A tryptophan, set in a helix near two glutamates, was the most distinctive residue of this site on a bacterial SUF system Fe-S cluster assembly protein. Beside it ran a loop bearing a tyrosine, prolines and further acidic side chains. The binder was an antibody Fv. All structures and binding effects described here were computed, and none was measured.

Target sequence: MTDSPEPLEGAPLIAPSTTDHPLYDKVTEACRTVYDPEIPVNIYDLGLIYTVDISEENDVKIMMTLTAPGCPVAGDMPGWVAEAVEPLDGVKTVDVQLTWEPPWGMDMMSDEARLELGFM

Starting Fv: VH: EVQLVESGGGLVKPGGSLKLSCAASGFTFKKYRMSWVRQTPEKRLELVAHIRSKTGKTYYPDTVKGRFTISRDNAKNTLYLQMSSLKSEDTAMYYCTRTLTGPYPLEYWGQGTTLTVSS VL: DIVMTQSHKFMSTSVGDRVSITCKASQDVLLLVAWYQQRPGQSPKLLIYSAAIRHTGVPDRFTGSGSGTDFTFTISSVQAEDLAVYYCQQLGTEPLTFGGGTKLEIK

Predicted starting complex, target first:
Amino acid sequence: MTDSPEPLEGAPLIAPSTTDHPLYDKVTEACRTVYDPEIPVNIYDLGLIYTVDISEENDVKIMMTLTAPGCPVAGDMPGWVAEAVEPLDGVKTVDVQLTWEPPWGMDMMSDEARLELGFM
Amino acid sequence: EVQLVESGGGLVKPGGSLKLSCAASGFTFKKYRMSWVRQTPEKRLELVAHIRSKTGKTYYPDTVKGRFTISRDNAKNTLYLQMSSLKSEDTAMYYCTRTLTGPYPLEYWGQGTTLTVSS
Amino acid sequence: DIVMTQSHKFMSTSVGDRVSITCKASQDVLLLVAWYQQRPGQSPKLLIYSAAIRHTGVPDRFTGSGSGTDFTFTISSVQAEDLAVYYCQQLGTEPLTFGGGTKLEIK
């Protein structure tokens, strides 16, 4: 796929990210291995990953949210993300933080997730 | 290729002690959570110990808490299970496992090593 | 402790048949269930996690479904090599308990 000036549909990120970093694709694929405990979709396609920032020193910072703030199991998910990314070759450090702004909504899902769940 | 090779099993009398080892290769050992799972002669499975990669924090079910200690040597890529105050119900095949990402299903299993606790 | 009950210890089937193995949790575990296959003389192998997600390399004839307390593992067209014991495991609440296993026999 050649570079495009327009964002591709189905890209879940909602804020500026370091998408040109050599590790970006590996980091986002690692996020796709983590599944929501209540919705059978990986958390990247579900739109729970808000930003992925990777420094020139390969320090990874991820801002993410949850579908619902009250689920105790879901509160462990930032740790799940960190442990999916930490083993990747080239990754130096991983910091994953929760945010509730903006609140998550179903409109943040990728096109693949919407199709899989029957919304398209 | 991920490999997990358990060793150290054997025959032990009740009240005895034994230390199991698991040699790991084919992955960056220090970055993964690891577990020990046992399978009884009746083919029941039980996770008996878990150790986190970064913090080293451990977990044990009540059936073995206080008697079993999981540890790791990241320089030697080796996982250990120190077992003490052994009982006949500890007789089982012991598997070393590497977890997938959270919620940590057991992705890779070794071939196992057998512990028999008998008078 | 959450008890995982596989109601059938043994099931018999033929090559090409569809077979379903059930697992019931004593408490709600959301989608946090894994399924393992143990062929004779081998270690268990992860097939399914998060109730329905196939692990890498697992053939698409193996599927999982369910949520909450009722879970099903299905083989859509049984092959001779599917002779094994199948275990469910809940991953929602420690201790992370297994079902008792269901042995699938191929006629």

Numbering runs sequentially along each chain rather than following an antibody scheme. Binder residues carry the prefix VH or VL, and unprefixed residues belong to the target. In the starting model, VH covered the helical face around Trp80, Glu83 and Glu86, while VL lay mainly against the loop from Tyr35 to Pro40. Each variant was compared with the current lead, initially the starting Fv.

The first edit, VH Ser53Ala, was expected to leave the strength of the complex about unchanged. This CDR-H2 serine had only grazed Glu83, and alanine made no consistent contact with the target. The hydroxyl apparently contributed little, and the edit was not kept.

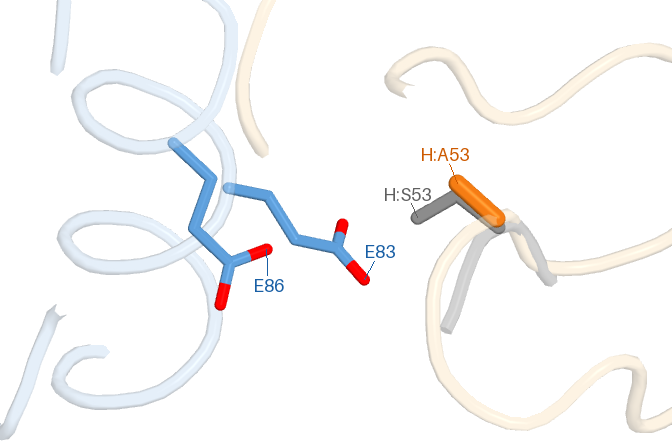
VH Ser53Ala near Glu83 and Glu86, with the old side chain in gray, the new one in orange and target residues in blue. Only one of the repeated predictions is pictured each time, with dashes for its possible hydrogen bonds; the description keeps to bonds found in a majority of the models.

The next variant combined VH Lys31Pro, VL Leu32Phe and VL Ser50Asn, and its predicted binding was far worse. VH Lys31 had hydrogen-bonded to the backbone of Glu86 and rested against Glu86 and Pro87. VL Leu32 had touched Pro37 and Val73, while VL Ser50 lay at the margin of Tyr35. The variant could not be placed reliably on the target. Proline lacks a hydrogen-bond donor and both VL edits added bulk, but their effects could not be separated.

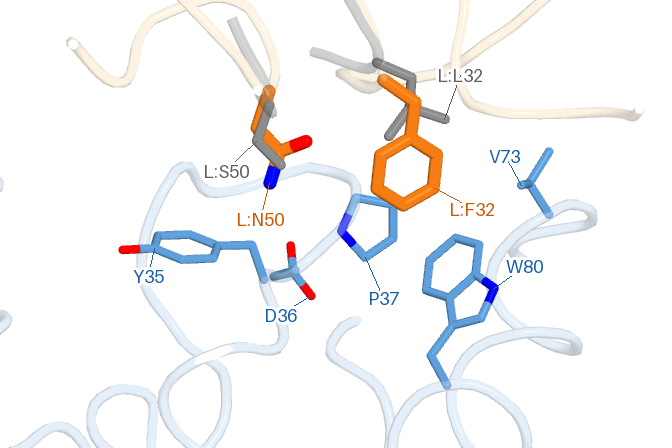
VL Leu32Phe and VL Ser50Asn with Tyr35, Asp36, Pro37, Val73 and Trp80.

For VH Tyr104Ser, the prediction was a large loss in affinity. The CDR-H3 tyrosine had packed against Trp80 and Glu83 and hydrogen-bonded to the latter. With serine, no dependable binding geometry emerged. Serine retains a hydroxyl, but probably could neither cover the tryptophan nor reach the glutamate.

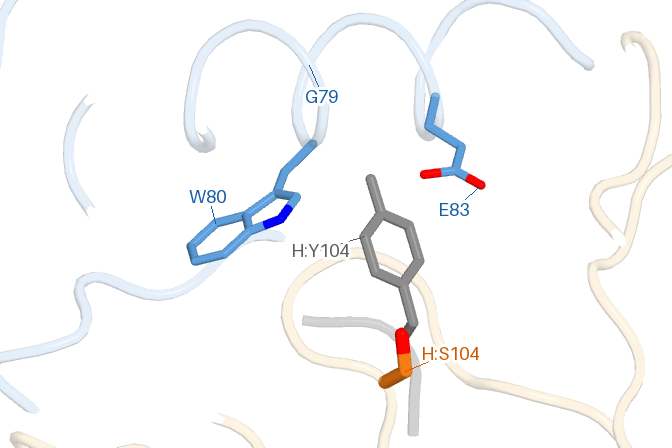
VH Tyr104Ser with Gly79, Trp80 and Glu83.

As a result of VH Arg33His, VH Ser53Arg and VH Tyr104Lys together, computed affinity fell sharply. The arrangement of the complex became uncertain. The edits removed both the CDR-H1 arginine that formed a salt bridge with Glu83 and the tyrosine that covered Trp80. New positive charges might seem to suit an acidic helix, but here they evidently did not compensate, although no single edit could be blamed.

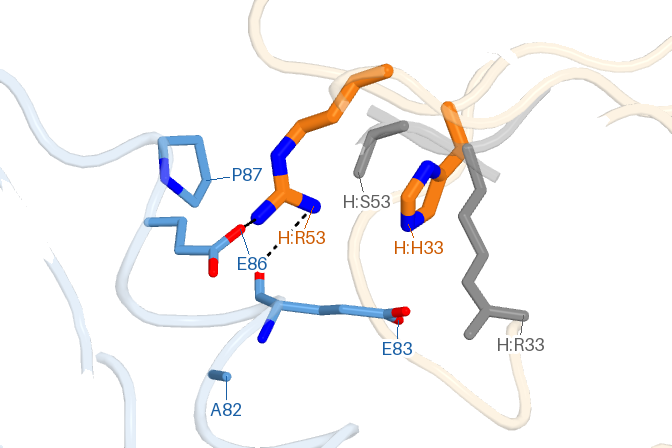
VH Ser53Arg and VH Arg33His with Ala82, Glu83, Glu86 and Pro87.

VL Leu30Lys was expected to weaken the complex. In CDR-L1, the leucine had lain against Pro37, Glu38 and Val73. Lysine kept the contact with Glu38 and formed a salt bridge to it, but left the two nonpolar residues. Elsewhere, VH Lys54 lost its salt bridge to Glu86. An exposed ion pair, which competes with water, was probably poor payment for hydrophobic packing.

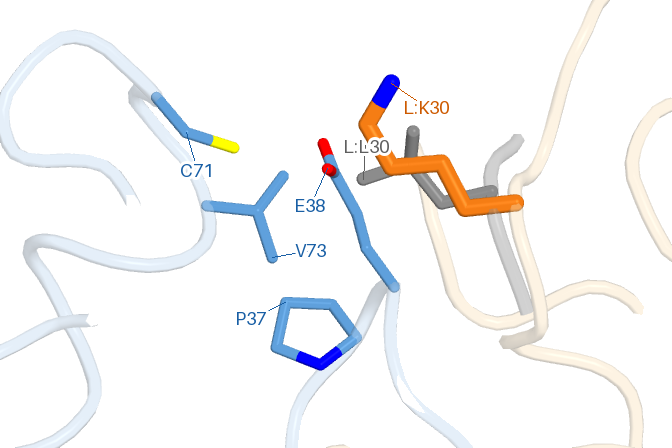
VL Leu30Lys with Pro37, Glu38, Cys71 and Val73.

Set against the current lead, the variant with VH Tyr104Arg, VL Leu31Phe and VL Tyr49Pro was predicted to bind far less well. VL Leu31 had packed along Pro37, Glu38, Ile39 and Pro40, with a backbone-to-backbone hydrogen bond to Pro37. The framework residue VL Tyr49 had rested on Tyr35. No trustworthy model of the new complex was obtained. Losing VH Tyr104 may have been sufficient, given the serine result, so little could be concluded about either VL edit.

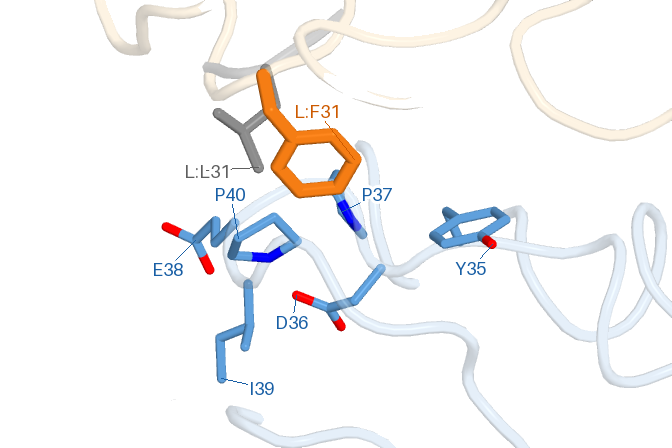
VL Leu31Phe, laid onto the earlier design's pose, with the target loop from Tyr35 to Pro40.

The reading for VH Thr101Val, VL Leu30Arg and VL Leu32His was a probable steep drop in affinity. VH Thr101, in CDR-H3, had touched Ala84 and hydrogen-bonded to the backbone of Thr33. Valine has a similar shape but no hydroxyl, and both VL edits put polar groups where leucines had met Pro37 and Val73. Any of these could have mattered, and the variant's position on the target was too uncertain to tell.

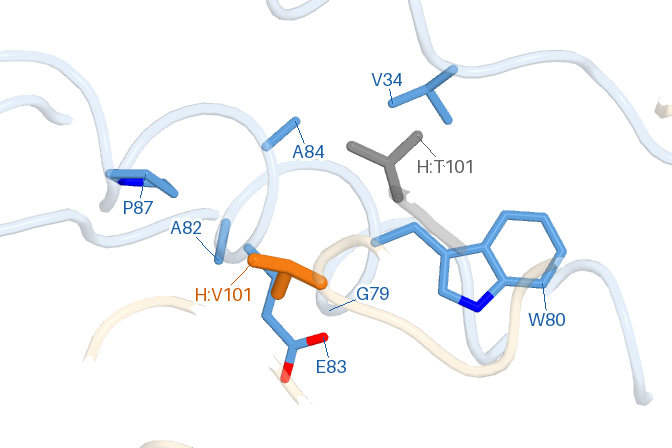
VH Thr101Val, laid onto the earlier design's pose, with Val34, Trp80, Glu83, Ala84 and neighboring residues.

With VL Leu30Tyr, modelled affinity held roughly steady. Tyrosine preserved the contacts with Pro37, Glu38 and Val73 and added Cys71, while VH Arg33 ceased to pack against Glu83. Unlike lysine, the ring seemed able to do the leucine's job. Its wider reach brought no clear benefit, however, and leucine stayed.

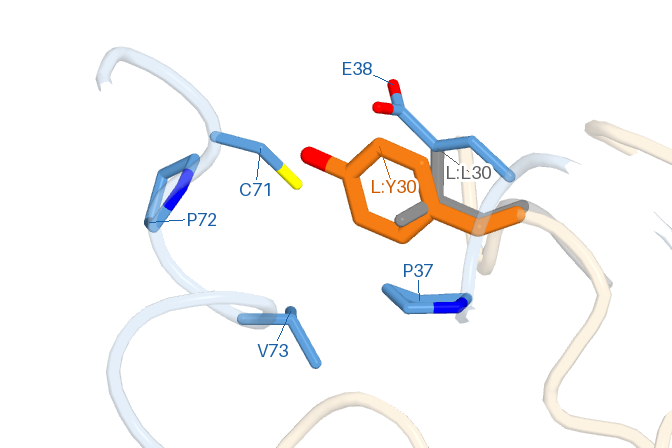
VL Leu30Tyr with Pro37, Glu38, Cys71, Pro72 and Val73.

VH Tyr32Leu was expected to loosen the complex. Both side chains touched Pro87 from CDR-H1, although VH Arg33 again lost its packing on Glu83. The contacts alone did not explain the result. Aromatic rings often stack well on proline, and leucine may have been a poorer partner.

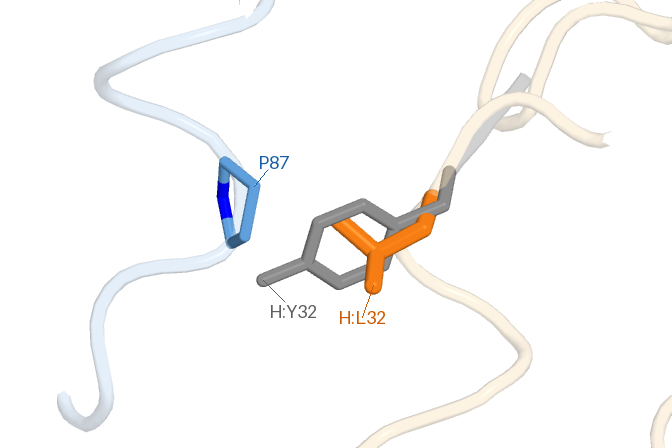
VH Tyr32Leu beside Pro87.

The VL Ser50Leu variant was judged far worse than the current lead in predicted binding. The CDR-L2 serine had scarcely brushed Tyr35, yet its replacement left no credible docked arrangement. Crowding against the target loop was a plausible cause, consistent with the earlier variant containing asparagine here. A residue with little contact may still occupy a tight space.

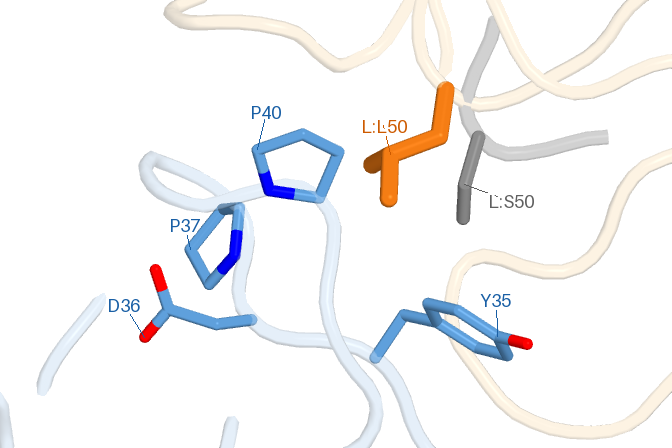
VL Ser50Leu with Tyr35, Asp36, Pro37 and Pro40.

For VL Leu30Gly, the calculation pointed to a large loss in affinity. Glycine removed the side chain that had covered Pro37, Glu38 and Val73, and the Fv no longer settled convincingly on the target. It may also have made CDR-L1 more flexible. Together with the lysine and tyrosine results, this suggested a need for substantial nonpolar surface.

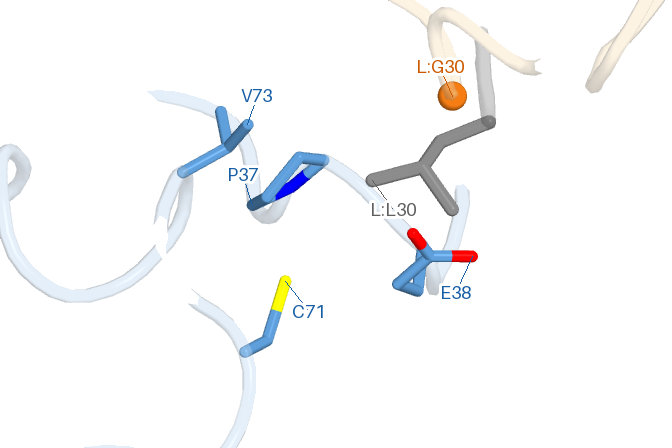
VL Leu30Gly with Pro37, Glu38, Cys71 and Val73.

As a result of VH Ser53Tyr, predicted affinity increased. Where serine had hardly reached the helix, tyrosine packed against Glu83 and hydrogen-bonded to Glu86, although VH Lys31 gave up its packing on Glu86. The ring probably filled room that serine and alanine had left empty. This variant became the current lead.

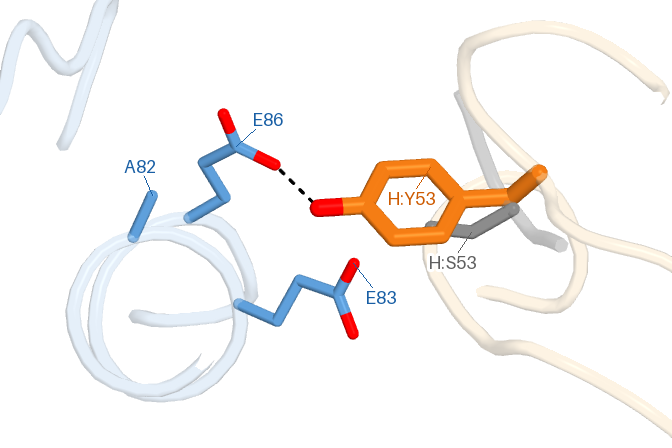
VH Ser53Tyr with Ala82, Glu83 and Glu86.

VH Tyr53Pro, VH Thr101Ser and VL Leu31Val, made together, were expected to strengthen the complex. VH Pro53 gave up the hydrogen bond to Glu86 but packed on both Glu83 and Pro87. VH Ser101 exchanged contact with Ala84 for packing and a hydrogen bond to Thr33. VL Val31 kept the backbone bond to Pro37 and the packing on Glu38, but no longer packed on Pro37, Ile39 or Pro40.

Unedited residues also changed partners. VH Lys30 gained a salt bridge to Asp89, and VH Arg52 gained packing and a salt bridge with Glu83. Lost were the hydrogen bond from VH Lys31 to Glu86, the contact of VH Tyr32 with Pro87, and the salt bridge from VH Lys54 to Glu86. The smaller side chains may have let the Fv reseat, but no edit could be credited alone. All three were carried into the current lead.

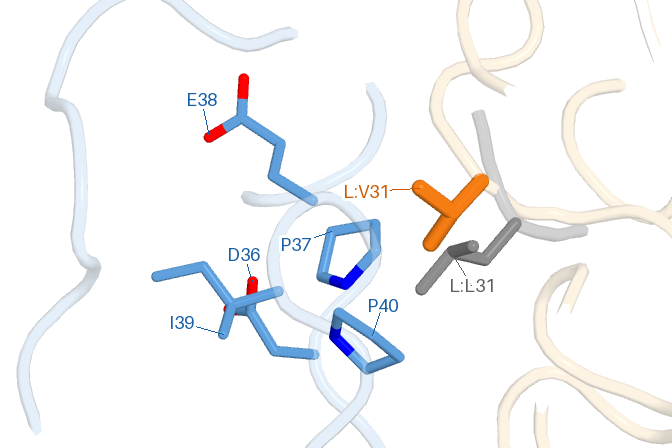
VL Leu31Val with Asp36, Pro37, Glu38, Ile39 and Pro40.

Compared with that design, VL Ile53Met was predicted to bind less well. Both side chains packed from CDR-L2 against Tyr35 and Pro40, so the contacts offered no explanation. Flexible methionine may have paid more to be held in place than branched isoleucine, which was retained.

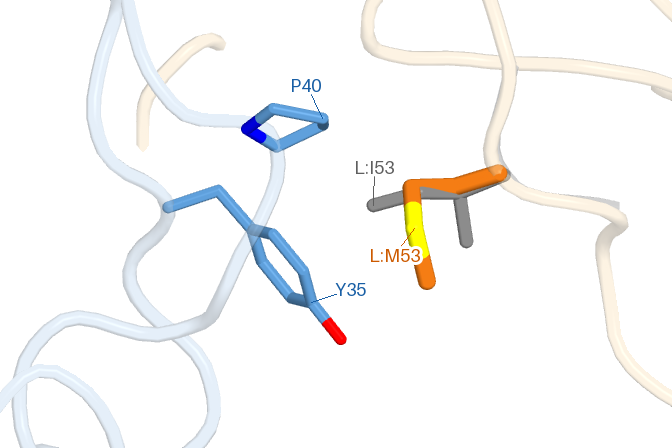
VL Ile53Met with Tyr35 and Pro40.

The best design overall therefore differed from the start by VH Ser53Pro, VH Thr101Ser and VL Leu31Val. Its predicted binding was far better than that of the starting Fv, though its interface was modelled with only moderate confidence.

Final Fv: VH: EVQLVESGGGLVKPGGSLKLSCAASGFTFKKYRMSWVRQTPEKRLELVAHIRPKTGKTYYPDTVKGRFTISRDNAKNTLYLQMSSLKSEDTAMYYCTRTLSGPYPLEYWGQGTTLTVSS VL: DIVMTQSHKFMSTSVGDRVSITCKASQDVLVLVAWYQQRPGQSPKLLIYSAAIRHTGVPDRFTGSGSGTDFTFTISSVQAEDLAVYYCQQLGTEPLTFGGGTKLEIK

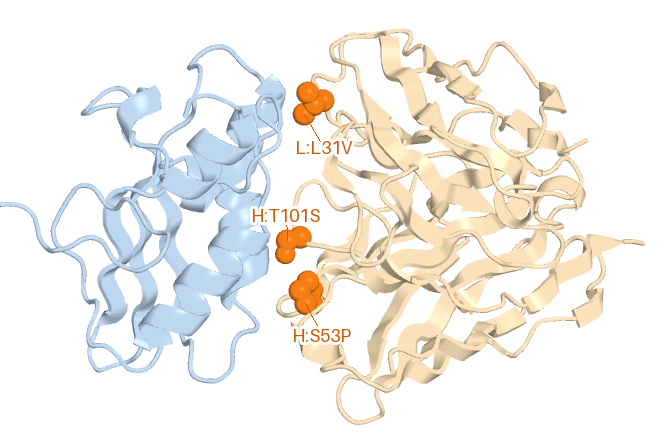
The whole final complex, with the target in pale blue, the binder in pale orange and side chains that differ from the start as orange spheres.

On the helical face, the predictions favored tyrosine at VH 104, covering Trp80 and hydrogen-bonding to Glu83, and a residue at VH 53 that packed on Glu83, as tyrosine and proline did. In the best model, VH Arg33, VH Arg52 and VH Lys30 paired with the acidic Glu83, Glu86 and Asp89, and a small hydroxyl side chain at VH 101 met Thr33. Along the loop, the predictions favored leucine or tyrosine at VL 30, a small residue at VL 50 and isoleucine at VL 53. VL Val31 bonded through its backbone to Pro37, VL Leu32 packed on that proline, and VL Tyr49 rested on Tyr35. The changes to avoid were removing the rings at VH 104 or VH 32, crowding VL 50, and stripping the nonpolar side chain from VL 30, even in exchange for a salt bridge.